The target was the RNase III domain of Ribonuclease 3-like protein 2 from Oryza sativa subsp. japonica.

Target sequence: AARVERLLRYQFRDGRLLEEALTHQSFADDAVSYQRLEFVGDSALGLAFSNFLYLTNPTLGPGPLSTLRAANISTEKLARVAVRHDLYPLLRRNCPRLDLLVGQFIETVKQEPEDDLSTVPYGGSVVKAPKVLADIVEAIAAAVYVDCK

Starting minibinder sequence: SNLSPAARLLKAQLKIVMFVGADDEGELLAEKLERRLGPEAARAVREGKERRMDRVFALLDEGRFREALDIFAEMLREYRAELREKRRRQ

The two are predicted to dock like this:
Amino acid sequence: AARVERLLRYQFRDGRLLEEALTHQSFADDAVSYQRLEFVGDSALGLAFSNFLYLTNPTLGPGPLSTLRAANISTEKLARVAVRHDLYPLLRRNCPRLDLLVGQFIETVKQEPEDDLSTVPYGGSVVKAPKVLADIVEAIAAAVYVDCK
Amino acid sequence: SNLSPAARLLKAQLKIVMFVGADDEGELLAEKLERRLGPEAARAVREGKERRMDRVFALLDEGRFREALDIFAEMLREYRAELREKRRRQ
Repeated sequence: AARVERLLRYQFRDGRLLEEALTHQSFADDAVSYQRLEFVGDSALGLAFSNFLYLTNPTLGPGPLSTLRAANISTEKLARVAVRHDLYPLLRRNCPRLDLLVGQFIETVKQEPEDDLSTVPYGGSVVKAPKVLADIVEAIAAAVYVDCK
Repeated sequence: SNLSPAARLLKAQLKIVMFVGADDEGELLAEKLERRLGPEAARAVREGKERRMDRVFALLDEGRFREALDIFAEMLREYRAELREKRRRQ
């Protein structure tokens, strides 16, 4: 919890939102998982990047703007954000199969060229990014979005 | 905070964009330079990143969003140019 607040430079007023964002559906039957926050986060990230790209690229039409947005919020990009900030260990979960899949992906990311930031910023990977990694970034973003009001 | 509800939302949105974008790419650059040039180079990149992030957040707190966005866009351009240059040389 404290590590995420440091990364975002944001102090949650309702810490239960961050706890929810960091809870996988496998954790416990009676725990609220990140799924609803992830739903919100998909839209929250999309709007945040749409606004940013609009304001900083005043001559681009909607086609190129959409391409840039997709590159910045793709599953592949968001999963790598999660790996670089070591977010998966913070996720409350109980799913050994997921742990194995994520572990394989983390190893793949460590071996990638760091200068592969083309218009498709993370291509050519043999192992596709596990959606759970992108989901927790989206859920954290949603938690900030919901909490900031 | 003295910001309006709409301004607080925009501030939250821009924090997320900075985290996913410039913070992540700056950290990637620092890791690359650490391997090539050692920990002093990585520290310099990280310290510069942290100073600019602090300034961006201060500007956001004051409601000076255009100025904050300009710094953020500059950070992204700088980090991406540094990362791409090494790819092209290889």

All structures and binding effects described here, however plausible, were computed and not measured.

## Round 1: L9E+K86L

In the starting binder, Leu9 in helix 1 rested against target Tyr145, while Lys86 in helix 3 had no stable contact. One would expect the L9E+K86L variant to bind more tightly than the starting design, and both edits were carried forward. Glu9 kept the packing and added a hydrogen bond to Tyr145. That bond was a plausible source of the gain, although neither edit was tested alone.

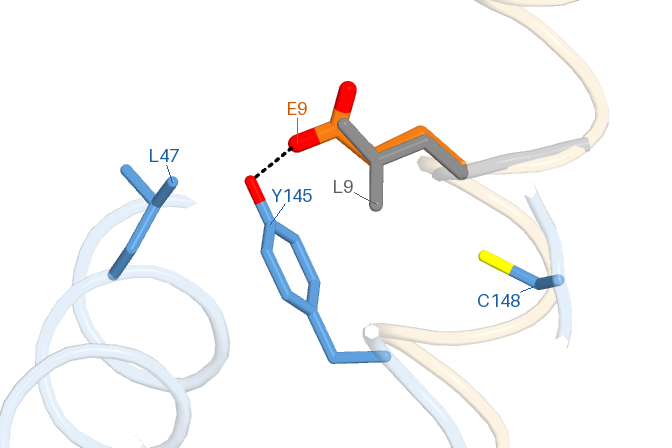
L9E near target Leu47, Tyr145 and Cys148, with the old side chain gray, the new one orange and target residues blue. In every panel, a dashed line is a polar contact in that particular model; the text goes by what most predictions agree on, which may be fewer bonds.

## Round 2: I16H

Binder Ile16, in helix 1, lay against target Ala141 and Val144. The predicted effect of I16H on binding was strongly unfavorable, and the edit was dropped. The variant could not be placed reliably on the target, so its contacts were unknown. A polar imidazole probably suited this nonpolar patch poorly.

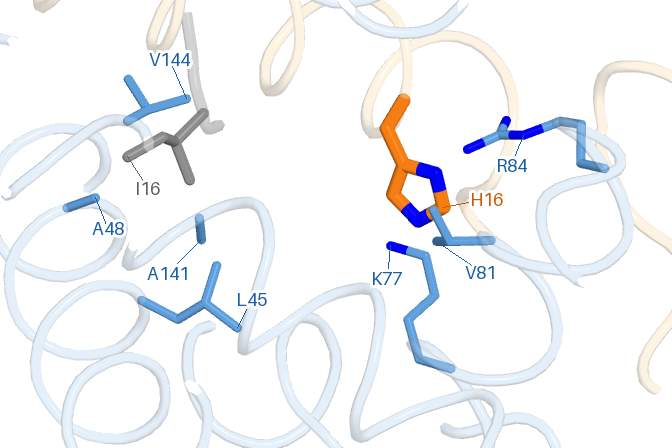
I16H laid onto the earlier design's pose, near target Leu45, Ala141 and Val144.

## Round 3: R8W

Binder Arg8, in helix 1, sat close to another positive side chain, target Arg13. Predicted affinity was compromised by R8W, and arginine stayed. Trp8 packed against target Lys149, while binder Phe19 lost contact with target Ile140. Removing the charge repulsion was apparently not enough, and the contacts did not clearly explain the loss.

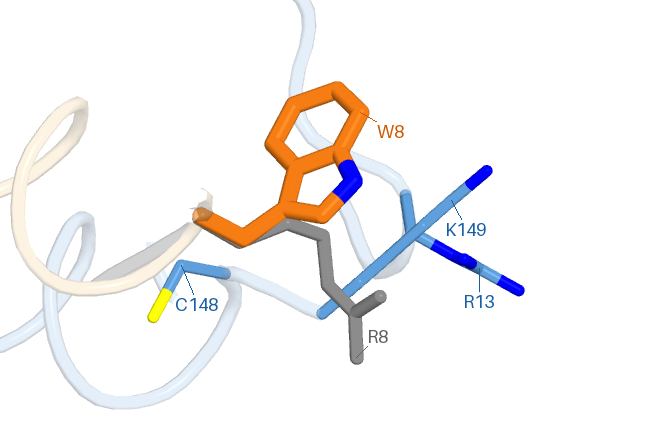
R8W with target Arg13, Cys148 and Lys149.

## Round 4: F19A

Binder Phe19, in helix 1, nestled among target Leu7, Leu8, His85 and Ile140 and made a backbone hydrogen bond to His85. The binder with F19A was predicted to underperform the best design so far and was set aside. Ala19 reached only Leu8, suggesting that a large side chain was needed to fill this mostly hydrophobic site.

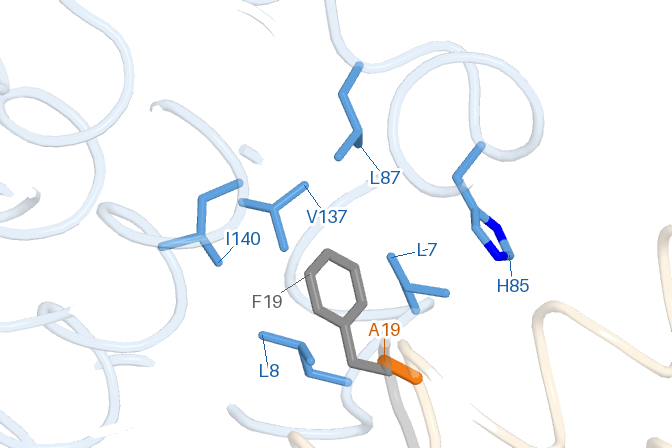
F19A among target Leu7, Leu8, His85 and Ile140.

## Round 5: F57Q

Binder Phe57, in helix 2, leaned on target Arg9. F57Q made essentially no difference to predicted complex formation and was not retained. Gln57 packed against the same arginine, so this contact did not appear to require an aromatic ring.

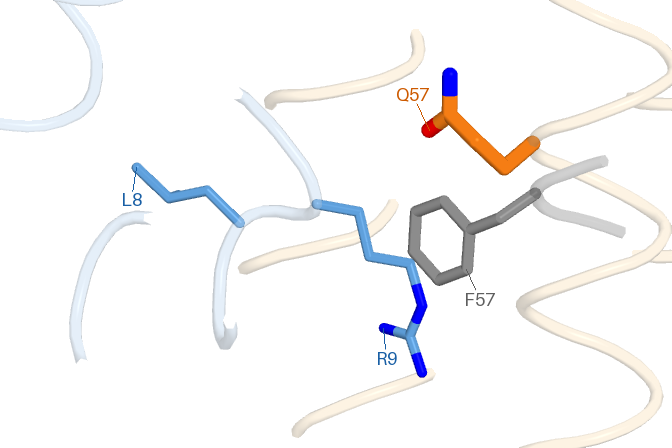
F57Q beside target Leu8 and Arg9.

## Round 6: E31H

Binder Glu31, in helix 1, lay near the similarly charged target Glu114. One would expect the E31H variant to bind more weakly than the best design so far, so glutamate was kept. His31 only grazed target Lys110. Removing a like-charge pairing would ordinarily help, and the contacts left this result unexplained.

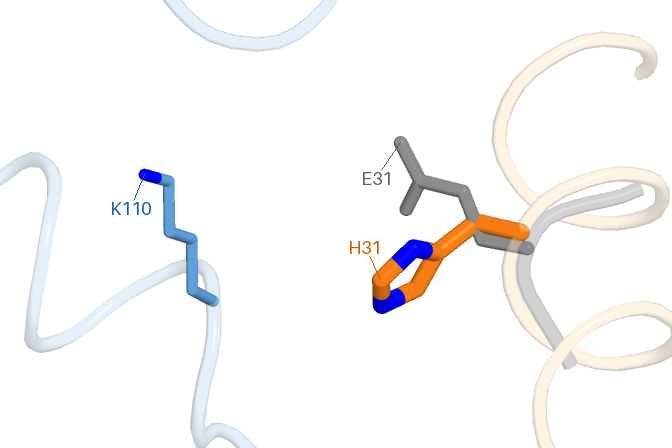
E31H near target Lys110, with the old binder laid onto the new pose.

## Round 7: V17W

Binder Val17, in helix 1, fitted against target Ala48, Phe49 and Phe52. V17W was computed to be highly unfavorable for binding and was discarded. Trp17 touched both phenylalanines but not Ala48, and binder Ile16 lost contact with target Val144. The indole was probably too bulky to let the helix seat closely.

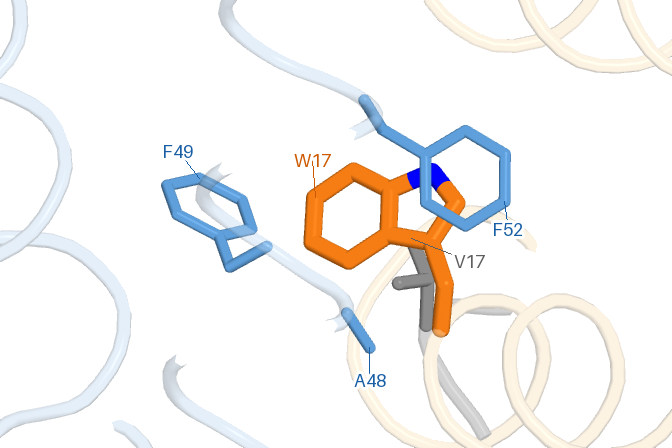
V17W against target Ala48, Phe49 and Phe52.

## Round 8: E9Q

Binder Glu9, introduced in round 1, packed against target Tyr145 and hydrogen-bonded to it. With E9Q, predicted affinity was reduced, and glutamate remained. Gln9 preserved the packing but, like the original leucine, lacked the hydrogen bond. This supported the inference that a carboxylate, a strong acceptor for the tyrosine hydroxyl, was useful here.

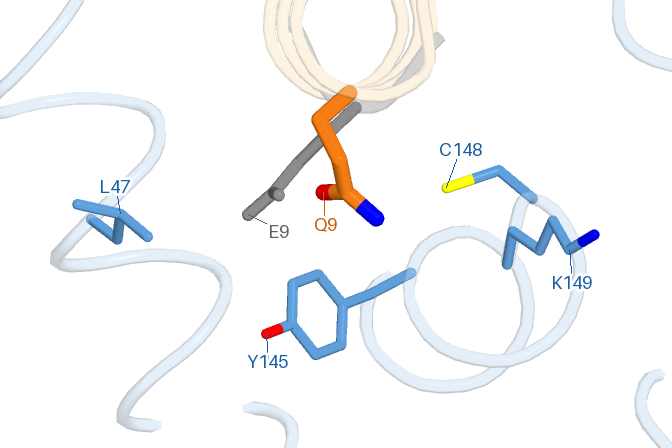
E9Q with target Leu47, Tyr145, Cys148 and Lys149.

## Round 9: L69V

Binder Leu69, in helix 3, contacted target Phe52, Leu55 and Thr56. The binder with L69V was predicted to outbind the best design so far, and the edit was carried forward. Val69 touched only Phe52, while contacts shifted along helix 1, where binder Lys15 gained a hydrogen bond to the backbone of target Leu8. The shorter side chain may have let the binder settle differently, since the local contacts alone did not explain the gain.

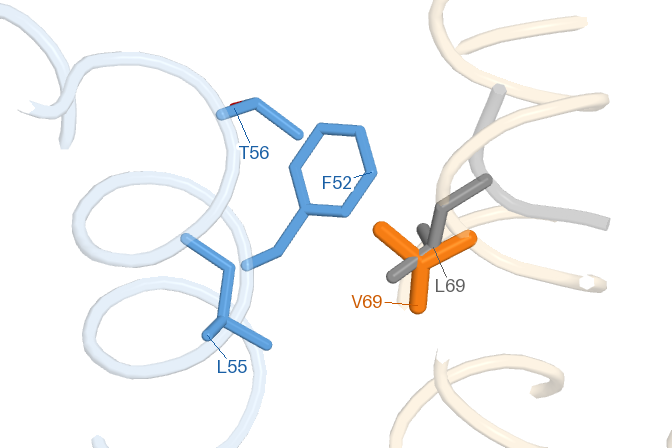
L69V beside target Phe52, Leu55 and Thr56.

## Round 10: F57D

Binder Phe57 still rested against target Arg9. The modelled consequence of F57D for complex formation was a gain, and the edit was kept. Asp57 maintained the packing and added a salt bridge to Arg9, which binder Lys15 and Met53 now also touched. Because neutral glutamine had made little difference at this position, the negative charge was the likely cause.

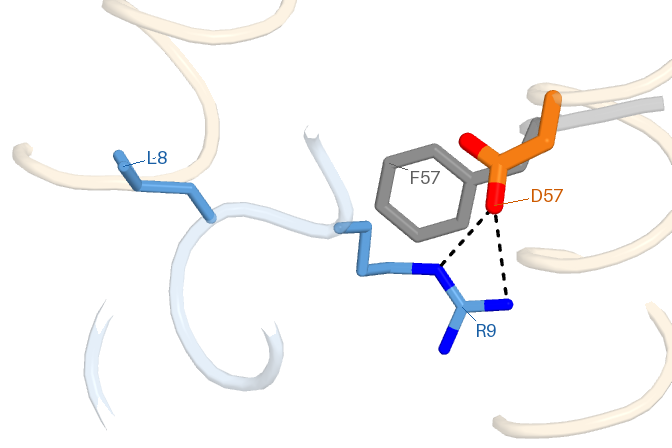
F57D beside target Leu8 and Arg9.

## Round 11: L28E

Binder Leu28, in helix 1, touched Glu114 and Leu117 in a target loop. One would expect the L28E variant to bind about as tightly as the best design so far, and it was not adopted. Glu28 lost both contacts and approached the negative charge of target Asp115. The lack of a clear penalty suggested that this loop contact contributed little.

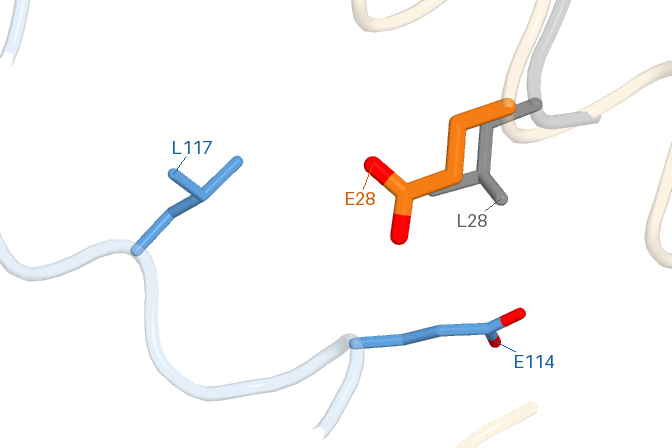
L28E near target Glu114 and Leu117.

## Round 12: D24G

Binder Asp24, in helix 1, packed against target Arg84 and formed a salt bridge with it. D24G had no appreciable effect on predicted binding, and aspartate stayed. Gly24 scarcely reached Arg84, while binder Asp23 gained contact with target His85. Either the salt bridge was worth little or the new contact offset its loss.

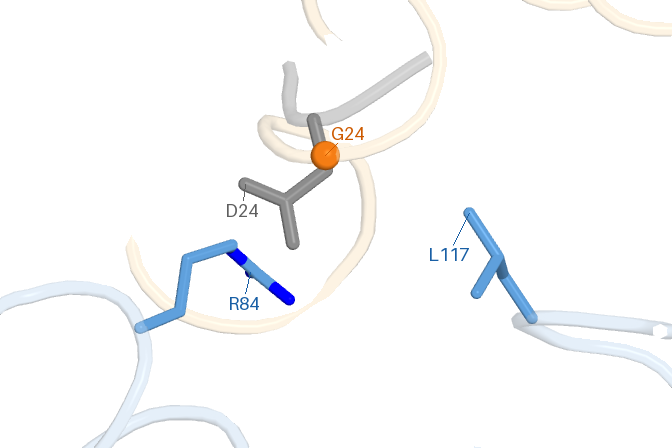
D24G with target Arg84 and Leu117.

## Round 13: L28I

Binder Leu28, still against target Glu114 and Leu117, was exchanged for its beta-branched isomer. Predicted affinity was essentially unaltered by L28I, and leucine was retained. Ile28 gave up the loop contacts and only brushed target Arg84. As with glutamate, the position appeared tolerant of substitution.

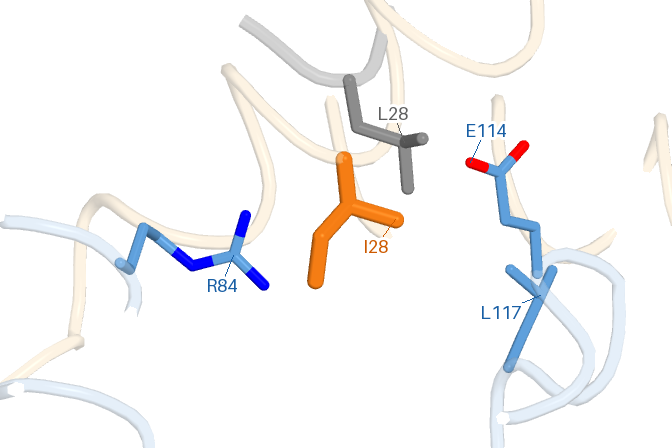
L28I near target Arg84, Glu114 and Leu117.

## Round 14: A12Y

Binder Ala12, in helix 1, sat against target Cys148. The binder with A12Y fell short of the best design so far in predicted binding and was dropped. Tyr12 kept that contact and added target Tyr10, but binder Ile16 lost its packing against target Leu45 and Ala48. The large ring probably shifted the helix, at a cost that new contacts by neighboring binder residues did not repay.

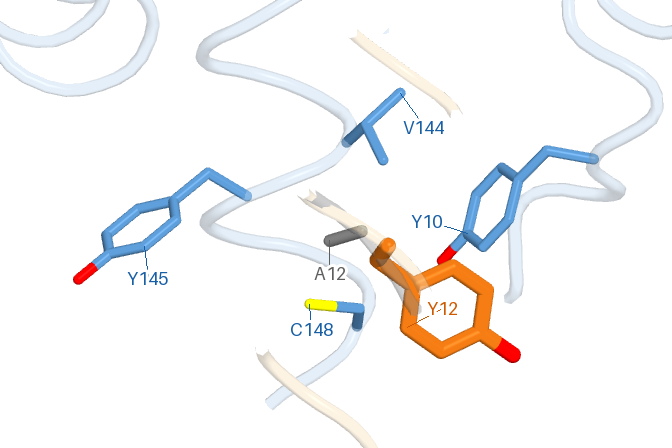
A12Y among target Tyr10, Val144, Tyr145 and Cys148.

## Round 15: F72I

Binder Phe72, in helix 3, packed against target Phe52. F72I produced a predicted gain in complex formation and was carried forward. Ile72 still touched Phe52. Elsewhere, binder Phe19 and Asp24 reached target Val81, and Asp24 formed a salt bridge with target Lys77, although binder Leu14 and Ile16 lost some packing. The smaller side chain may have allowed a better fit farther along helix 1.

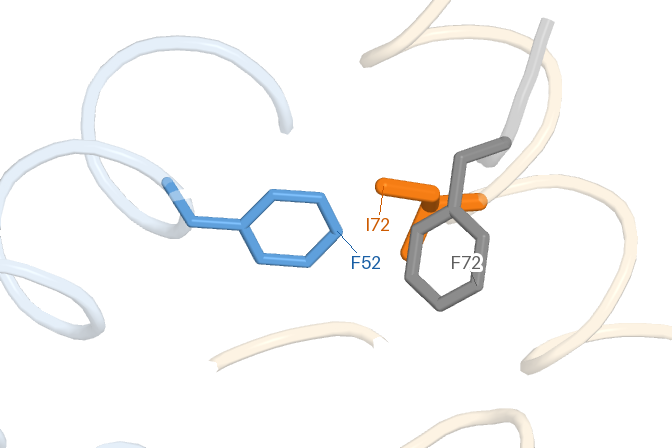
F72I against target Phe52.

## Round 16: D23N

Binder Asp23, in helix 1, made only glancing contact with target Leu7 and His85. One would expect the D23N variant to bind much like the best design so far, which remained unchanged. Asn23 lightly touched Leu7, and contacts elsewhere were both gained and lost. Charge seemed unimportant at this peripheral position.

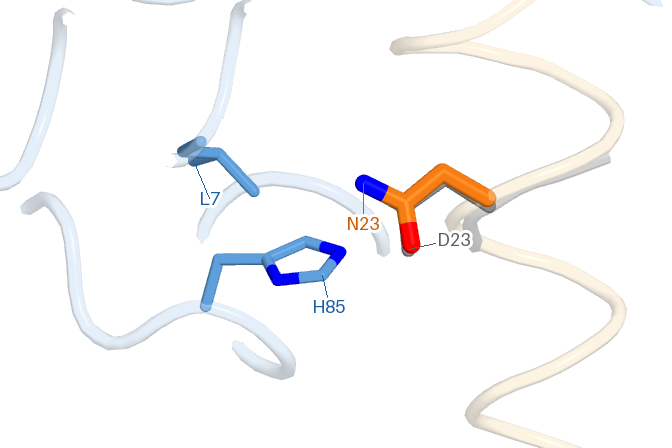
D23N near target Leu7 and His85.

## Round 17: L10D

Binder Leu10, in helix 1, just reached target Asn51. L10D was computed to be roughly neutral for binding and was not kept. Asp10 had no lasting contact with the target, and binder Gln13 lost its hydrogen bond to Asn51. Neither interaction appeared essential.

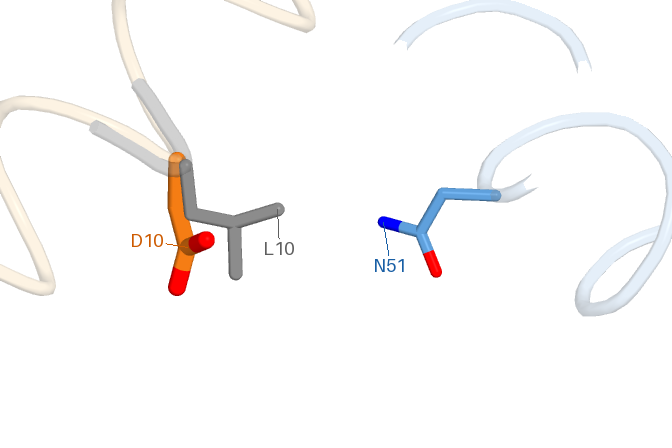
L10D near target Asn51.

## Round 18: K32N

Binder Lys32, in helix 1, lay against target Glu114. Predicted affinity remained about the same with K32N, and lysine stayed. Asn32 kept the contact, and binder Glu31 gained a salt bridge with target Arg84. The lysine had not formed a salt bridge with Glu114, which may explain why its charge was dispensable.

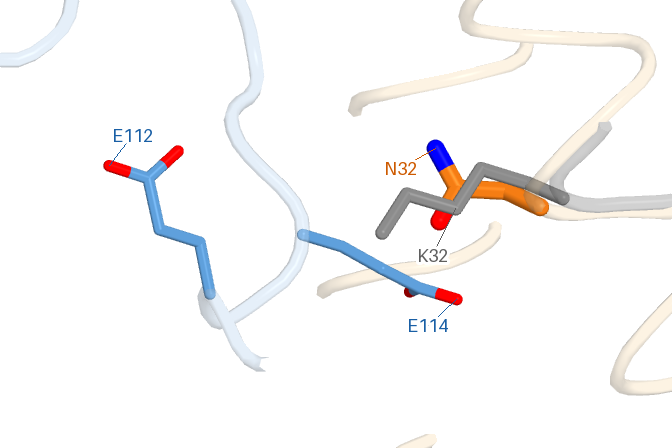
K32N beside target Glu112 and Glu114.

## Round 19: R87A

Binder Arg87, in helix 3, extended along target Glu114, Asp115 and Asp116. The binder with R87A was predicted to roughly match the best design so far, and the edit was not adopted. Ala87 touched only Glu114, while binder Glu31 again paired with target Arg84. This was further evidence that the acidic loop contributed little.

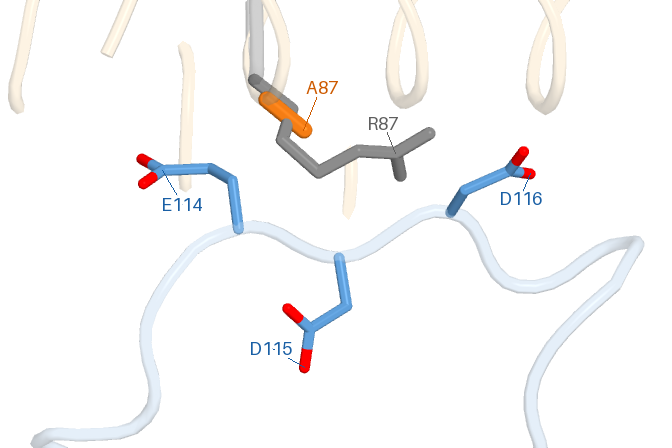
R87A beside target Glu114, Asp115 and Asp116.

## Overall best design and target preferences

The overall best design was that of round 15, carrying L9E+F57D+L69V+F72I+K86L. It ranked far above the starting design in predicted binding, and its interface was modelled with confidence.

Final sequence: SNLSPAARELKAQLKIVMFVGADDEGELLAEKLERRLGPEAARAVREGKERRMDRVDALLDEGRFREAVDIIAEMLREYRAELRELRRRQ

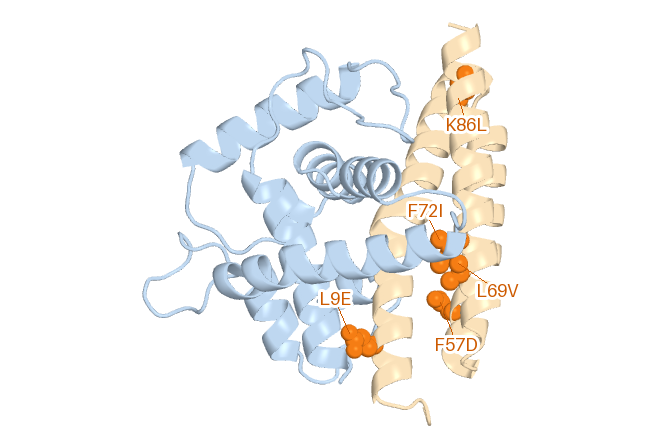
The final complex, with the target pale blue, the binder pale orange and side chains that differ from the start as orange spheres.

The predictions favored a closely fitted hydrophobic face on binder helix 1. This meant a small residue at position 12 against target Cys148, an aliphatic one at 16 against target Ala141 and Val144, a compact one at 17 against target Ala48, Phe49 and Phe52, and a large hydrophobic one at 19 against target Leu7, Leu8 and His85. On binder helix 3, Val69 and Ile72 were preferred to the larger original residues around target Phe52.

Among polar contacts, the predictions favored aspartate at binder position 57, which joined binder Glu50 and Asp54 in salt bridges to target Arg9. They also favored glutamate at binder position 9 beside target Tyr145, although that hydrogen bond was absent from the final model. Binder positions 10, 23, 24, 28, 32 and 87 tolerated the edits tested without benefiting from them.

The changes most strongly disfavored in the binder were histidine at 16 and tryptophan at 17. The predictions also argued against tyrosine at 12, alanine at 19 and, for less clear reasons, tryptophan at 8 and histidine at 31.